# Designing a nanobody against an antibiotic biosynthesis monooxygenase

The target is an antibiotic biosynthesis monooxygenase from a Steroidobacteraceae bacterium: MYRIVWEYDVRPEQITQFEQVYSSEGLWAQFFRNSADYIGTELFRATGETRRYITLDRWRSRAAYEAFRKTFAADYAHLDEWCERLVEHERTLGVTDDGKD

The starting nanobody, numbered sequentially along its chain: QVQLQESGGGLVQAGESLRLSCAASGGTSSIATMGWFRQAPGKEREFVASILNDYELTYAMDFVKGRFTISRDNSKNTLYLQMNSLKPEDTAVYYCAAVEQALFRLSEEKVDYWGQGTQVTVSS

In silico complex, binder last:
Amino acid sequence: MYRIVWEYDVRPEQITQFEQVYSSEGLWAQFFRNSADYIGTELFRATGETRRYITLDRWRSRAAYEAFRKTFAADYAHLDEWCERLVEHERTLGVTDDGKD
Amino acid sequence: QVQLQESGGGLVQAGESLRLSCAASGGTSSIATMGWFRQAPGKEREFVASILNDYELTYAMDFVKGRFTISRDNSKNTLYLQMNSLKPEDTAVYYCAAVEQALFRLSEEKVDYWGQGTQVTVSS
Repeated sequence: MYRIVWEYDVRPEQITQFEQVYSSEGLWAQFFRNSADYIGTELFRATGETRRYITLDRWRSRAAYEAFRKTFAADYAHLDEWCERLVEHERTLGVTDDGKD
Repeated sequence: QVQLQESGGGLVQAGESLRLSCAASGGTSSIATMGWFRQAPGKEREFVASILNDYELTYAMDFVKGRFTISRDNSKNTLYLQMNSLKPEDTAVYYCAAVEQALFRLSEEKVDYWGQGTQVTVSS
């Protein structure tokens, strides 16, 4: 299983839309479901009235994720660019890969 | 069953505008993406623009960018295509399309439901 962890500082006026777009049933999850090897996304809000959120994306394998990024590169870039309006900062916290299918 | 009905086509002069409508009915809750395709005489059907139903997120091909605007009225389940600065090469049958998957650039094989089309003719 391949896991990707992201951190976001969300614009205050965009919190409702950010949660809609980044939730486990939101736009990113709907888009990733174009791959049968996408498992799911979890959205977490940091405690203490912050605008800080974390997502955990799960894919069956690194190869599956990389194949998706290649196949849907233009769509991914388009959605990613649109999402810039929702956040002040984003960063990858890291990836984990247990090598299991 | 999702049903799509286009309207608003017609004959216009180059440089004029038209607005196409597509009324959606039936089990539309499964539809994530709607869009427009067009087919000129003797040509393959080509993608024009799309919109995700639950978001203000649109995509349009470069050949119409800046001239065509796709929009949706969620309260009426109606998709629109505002076509400005029309050119003779925009002459085609325009088709409404609905897709259950969330996609931006659509291809014909991914479309789940088609309208019957509306003719747009632009004279020079």

All structures and effects on binding here are computed predictions, not measurements.

Trial 1. What does R105P do in the nanobody's CDR3 loop? Prediction: computed binding drops sharply. R105 only grazes the target's D75, yet with proline the design has no reliable pose. Proline restricts the backbone and lacks an amide hydrogen, either of which might disrupt the loop.

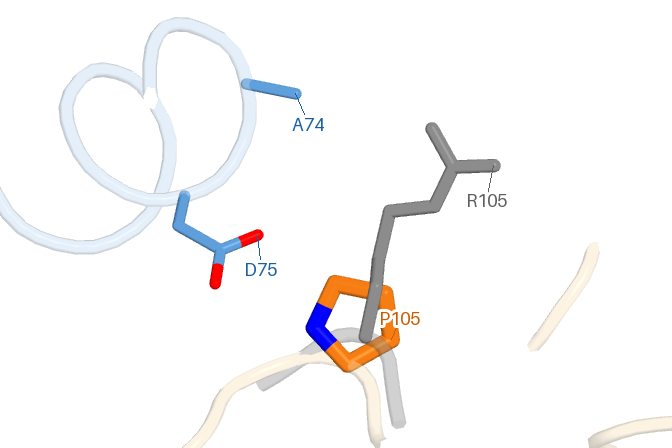
R105P overlaid on the earlier pose near target A74 and D75, with the old side chain gray, the new one orange and target residues blue. Here and below, any dashes link polar atoms that lie close in one sampled model; the discussion ignores those that don't recur across predictions.

Trial 2. How does A102V, also in CDR3, fare? Prediction: computed binding goes up a lot, giving a new running best. Alanine lies against target Q30, while valine also reaches L27 and F31 and keeps the backbone hydrogen bond to N34. Filling this hydrophobic patch seems to outweigh two target contacts lost by the nanobody's Y55.

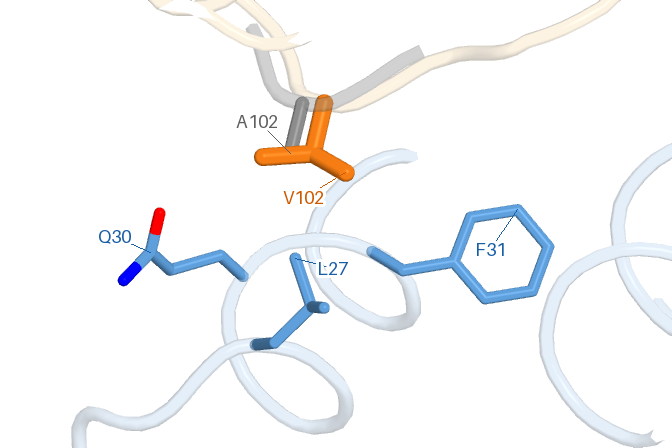
A102V beside target L27, Q30 and F31.

Trial 3. What about V102K? Prediction: computed binding falls steeply. Valine's contacts give way to an uncertain pose, probably because a long, charged side chain is a poor match for the target's L27 and F31.

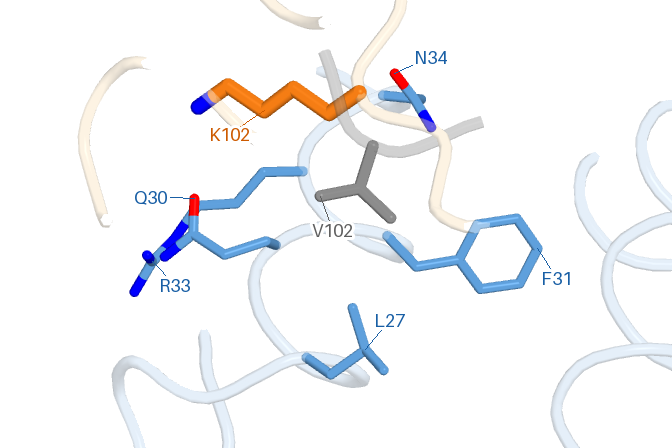
V102K with target L27, Q30, F31, R33 and N34.

Trial 4. What happens with L57W in CDR2 and F104Y in CDR3? Prediction: there is a large fall in computed binding. In the running best, L57 rests on target W82, and F104 on D75, H78 and L79. With both enlarged, no dependable pose emerges, and this trial cannot separate their effects.

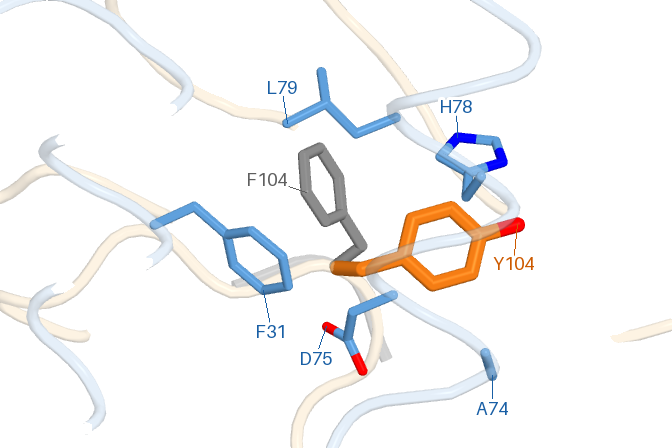
F104Y overlaid on the earlier pose near target D75, H78 and L79.

Trial 5. Does S107R in CDR3 change anything? Prediction: computed binding goes up, and the substitution joins V102 in the running best. Serine makes no lasting contact with the target. The much longer arginine reaches the backbone of target T71 and forms a hydrogen bond, which plausibly explains the gain.

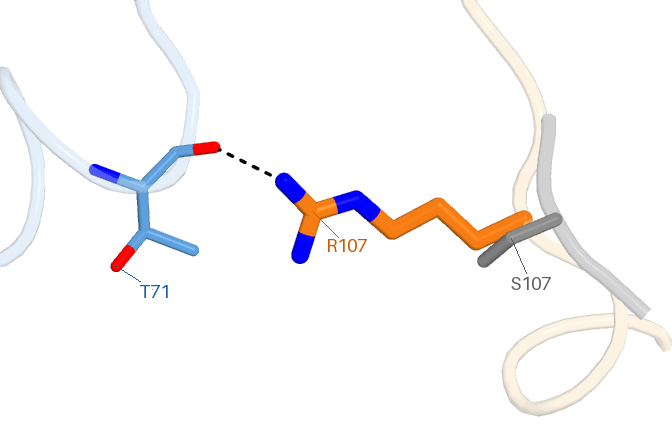
S107R beside target T71.

Trial 6. How does L57W do alone? Prediction: computed binding goes far down. Leucine touches target H78 and W82, whereas tryptophan touches L27, L79 and W82. Reaching more hydrophobic residues does not help here, perhaps because the bulky ring strains the fit against the target's helices.

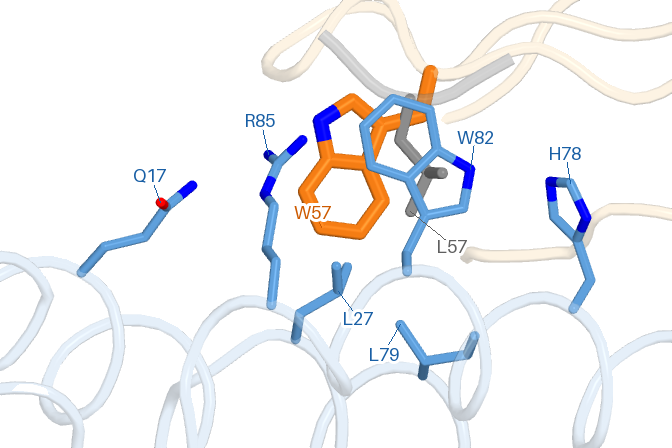
L57W among target L27, H78, L79 and W82.

Trial 7. What comes of pairing Y59K in CDR2 with F104H? Prediction: the pair sends computed binding sharply down. Y59 and F104 both lie against target H78, and without them the pose is unreliable. Both replacements are more polar and may suit this surface poorly, but either could be responsible.

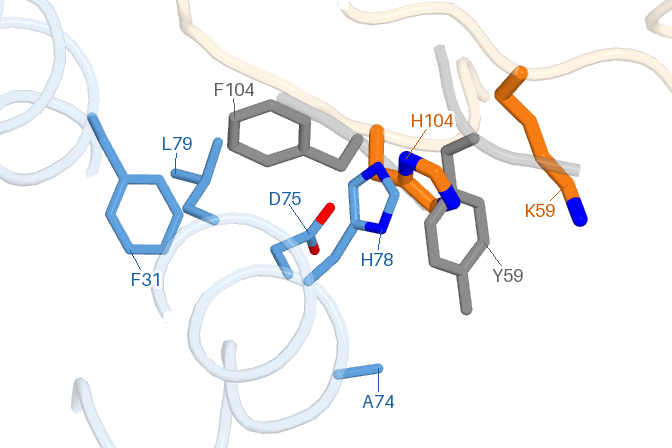
F104H and Y59K near target D75, H78 and L79.

Trial 8. What does F104V do? Prediction: computed binding holds about level, and the running best keeps F104. Valine preserves the backbone hydrogen bond to target D75 and the packing against D75, H78 and L79, while a few CDR2 contacts shift. An aromatic ring appears dispensable here if a hydrophobic side chain takes its place.

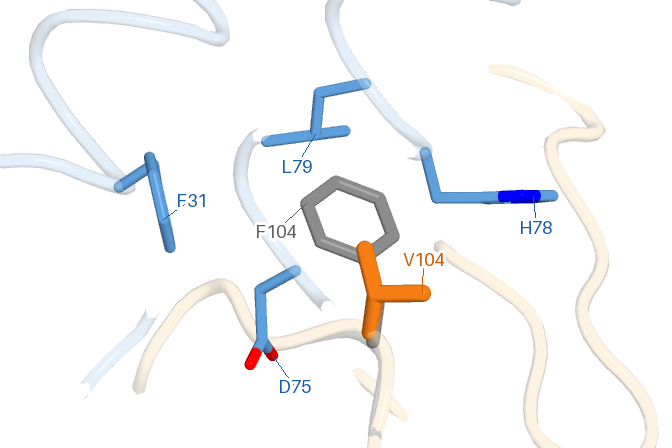
F104V with target F31, D75, H78 and L79.

Trial 9. And L57E together with F104A? Prediction: computed binding goes down. Glutamate adds hydrogen bonds to target H78 and W82, but alanine no longer reaches target L79. The lost hydrophobic contact or the cost of partly burying a charge could account for the decline.

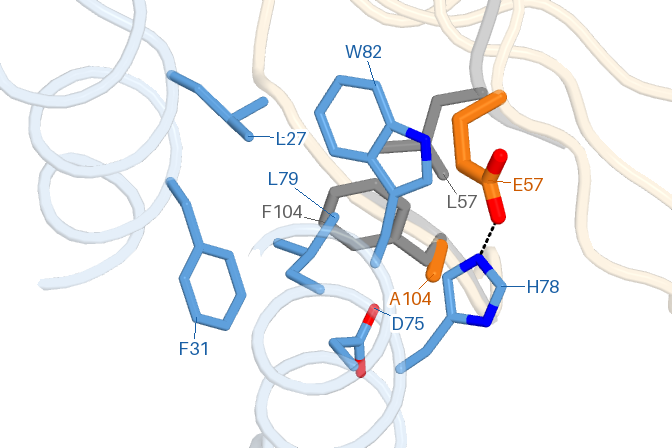
F104A and L57E near target H78, L79 and W82.

Trial 10. How do R105H and R107Y fare as a pair? Prediction: they lower computed binding. Histidine keeps the backbone hydrogen bond that position 105 now makes to target D75. Tyrosine only brushes target T71, losing arginine's hydrogen bond there. That loss is a plausible cause, though neither substitution is tested alone.

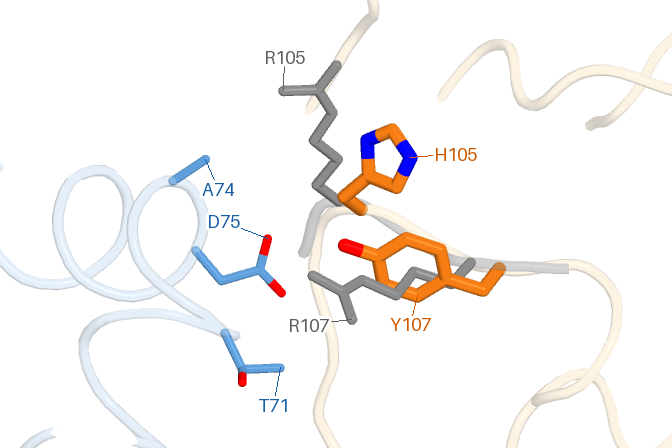
R107Y and R105H with target T71, A74 and D75.

Trial 11. What is the effect of F104N? Prediction: computed binding declines steeply. Asparagine still touches target H78 and L79, and it adds hydrogen bonds to H78 and the backbone of D75. It is close in size to the tolerated valine, so polarity is the likely problem. New hydrogen bonds may not repay the cost of stripping water from an amide.

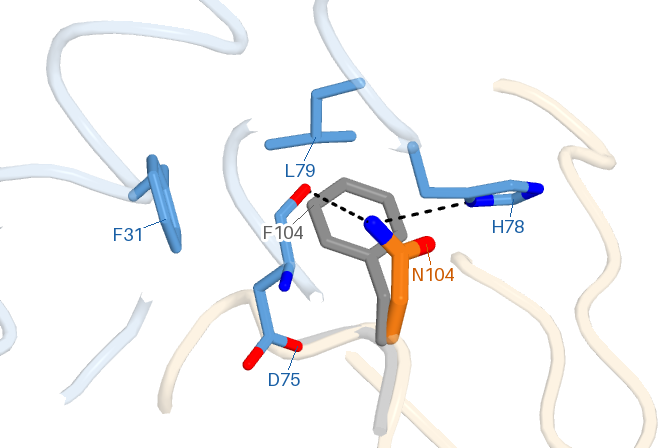
F104N among target F31, D75, H78 and L79.

Trial 12. Where does V102L leave the design? Prediction: computed binding ends up much lower. Leucine touches the same target residues as valine, L27, Q30 and F31, and keeps the backbone hydrogen bond to N34. The contacts do not explain the drop, though the site may have room only for a compact side chain.

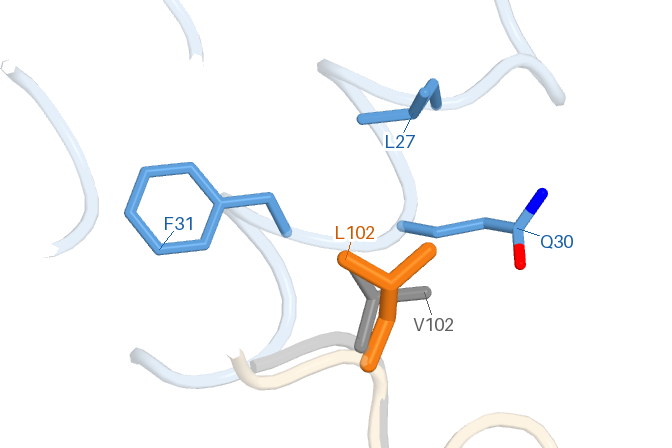
V102L against target L27, Q30 and F31.

Trial 13. What do L57I and R105Y do together? Prediction: computed binding rises, and both enter the running best. Isoleucine stays on target W82 but leaves H78, while tyrosine keeps arginine's backbone hydrogen bond to target D75. Neither adds a contact of its own, so the source of the gain is unclear.

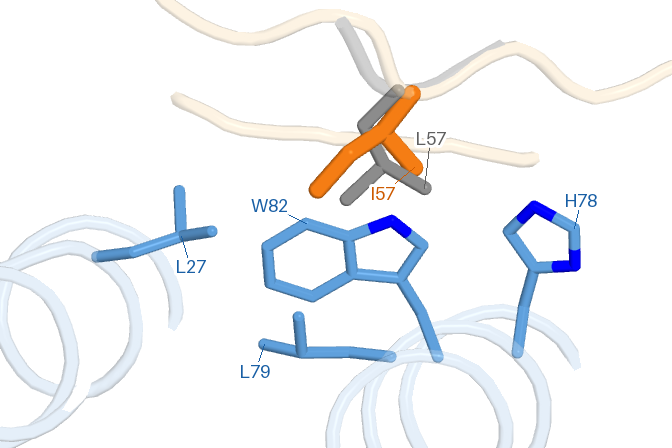
L57I with target L27, H78, L79 and W82.

Trial 14. How about F104D? Prediction: computed binding goes down heavily. Phenylalanine's packing against target D75, H78 and L79 is replaced by an unsettled pose. Aspartate would put a negative charge next to both the acidic D75 and the hydrophobic L79, probably a poor match for each.

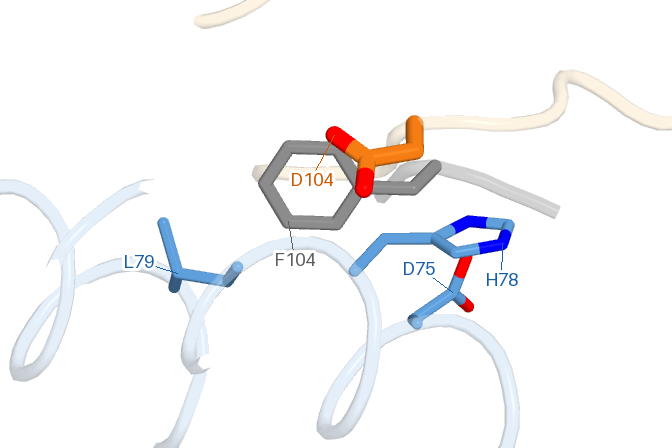
F104D near target D75, H78 and L79.

Trial 15. What follows from R107P with K110L, both in CDR3? Prediction: a large drop in computed binding. In the running best, R107 hydrogen bonds to the target's T71 backbone, lies against F72 and forms a salt bridge with D75, while K110 just skims N34 and F72. Neither replacement holds a contact. Arginine has more to lose, but the two effects are not separated.

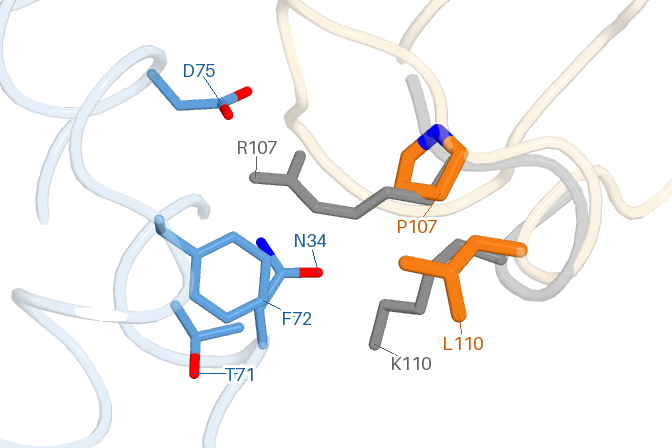
R107P and K110L near target N34, T71, F72 and D75.

Trial 16. Does Y105G make a difference? Prediction: computed binding falls a long way. The backbone hydrogen bond to target D75 survives, so the contacts offer no explanation. Glycine's flexibility may loosen the loop, and the earlier proline result also suggests that backbone shape matters here.

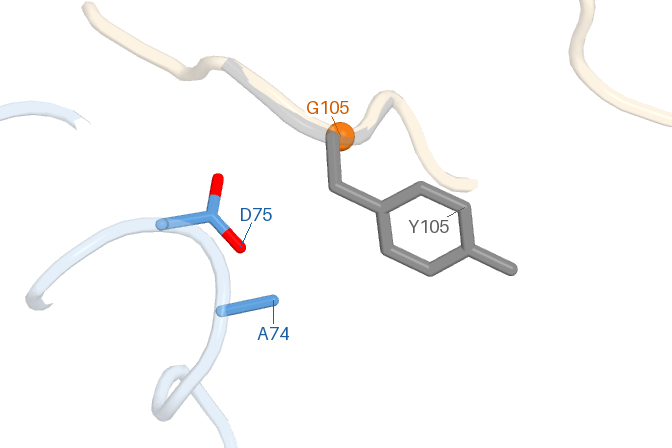
Y105G beside target A74 and D75.

Trial 17. What does L103D do in CDR3? Prediction: it cuts computed binding sharply. Leucine nestles against target N34 and F72. Aspartate gives up both contacts and sits close to the target's D75, where the two negative charges are expected to repel.

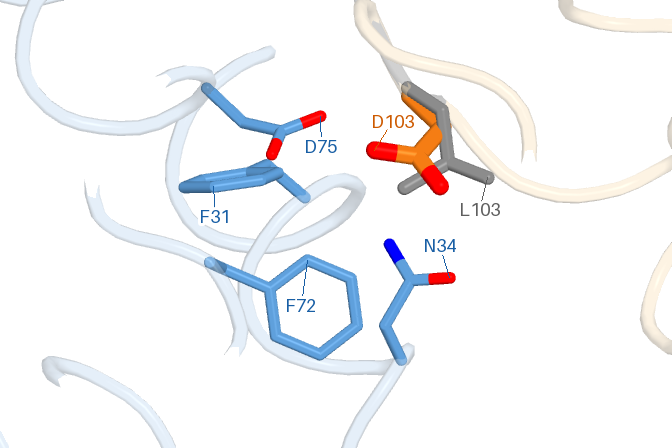
L103D with target F31, N34, F72 and D75.

Trial 18. How does Q101R, in the same loop, compare? Prediction: computed binding is essentially unchanged, and the running best keeps Q101. Both side chains lie against target N34, and arginine's charge finds no partner, so this position seems to accept either long polar residue.

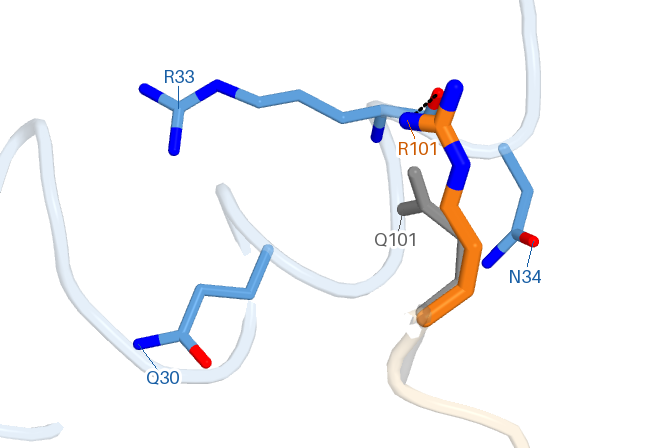
Q101R near target Q30, R33 and N34.

Trial 19. What happens with L103G and K110Y combined? Prediction: computed binding goes down. Glycine loses leucine's hold on target N34 and F72 and only grazes D75. Tyrosine at 110 settles against F72, but that apparently does not compensate, although the pair leaves each contribution uncertain.

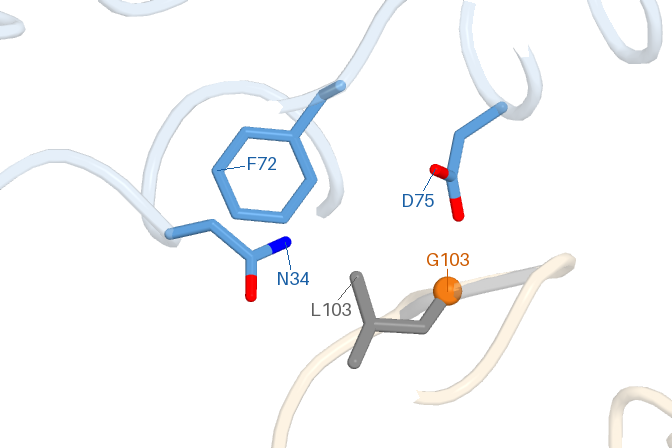
L103G and K110Y around target N34, F72 and D75.

The overall best design comes from trial 13 and carries L57I, A102V, R105Y and S107R. Its computed binding is far above that of the start, and its interface is predicted with confidence.

Its sequence is: QVQLQESGGGLVQAGESLRLSCAASGGTSSIATMGWFRQAPGKEREFVASILNDYEITYAMDFVKGRFTISRDNSKNTLYLQMNSLKPEDTAVYYCAAVEQVLFYLREEKVDYWGQGTQVTVSS

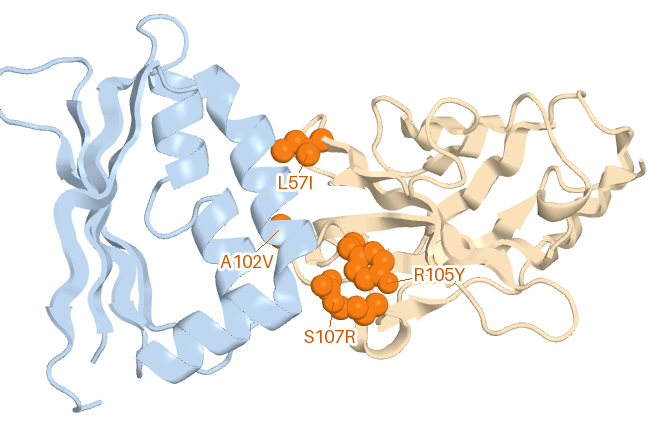
The final complex, with the target pale blue, the nanobody pale orange and the side chains that differ from the start as orange spheres.

For this target's helical surface, the predictions favor closely fitted hydrophobic side chains in CDR3. Position 102 does best with valine against target L27, Q30 and F31. Position 103 suits leucine against target N34 and F72, and 104 takes phenylalanine or valine against H78 and L79. Arginine at 107 reaches the target's T71, F72 and D75. Backbone hydrogen bonds run from 102 to target N34 and from 104 and 105 to target D75, with tyrosine retained at 105. Position 101 accepts glutamine or arginine.

In CDR2, the predictions favor isoleucine or leucine at 57 against target W82. The nanobody's L52 and Y55 cover target L27, and its T58 and Y59 meet target H78.

The predictions argue against longer side chains at 102, tryptophan at 57, asparagine at 104, aspartate at 103 or 104 near the target's D75, and proline or glycine at 105. Extra contacts alone do not reliably raise computed binding here, and size and polarity seem to matter more.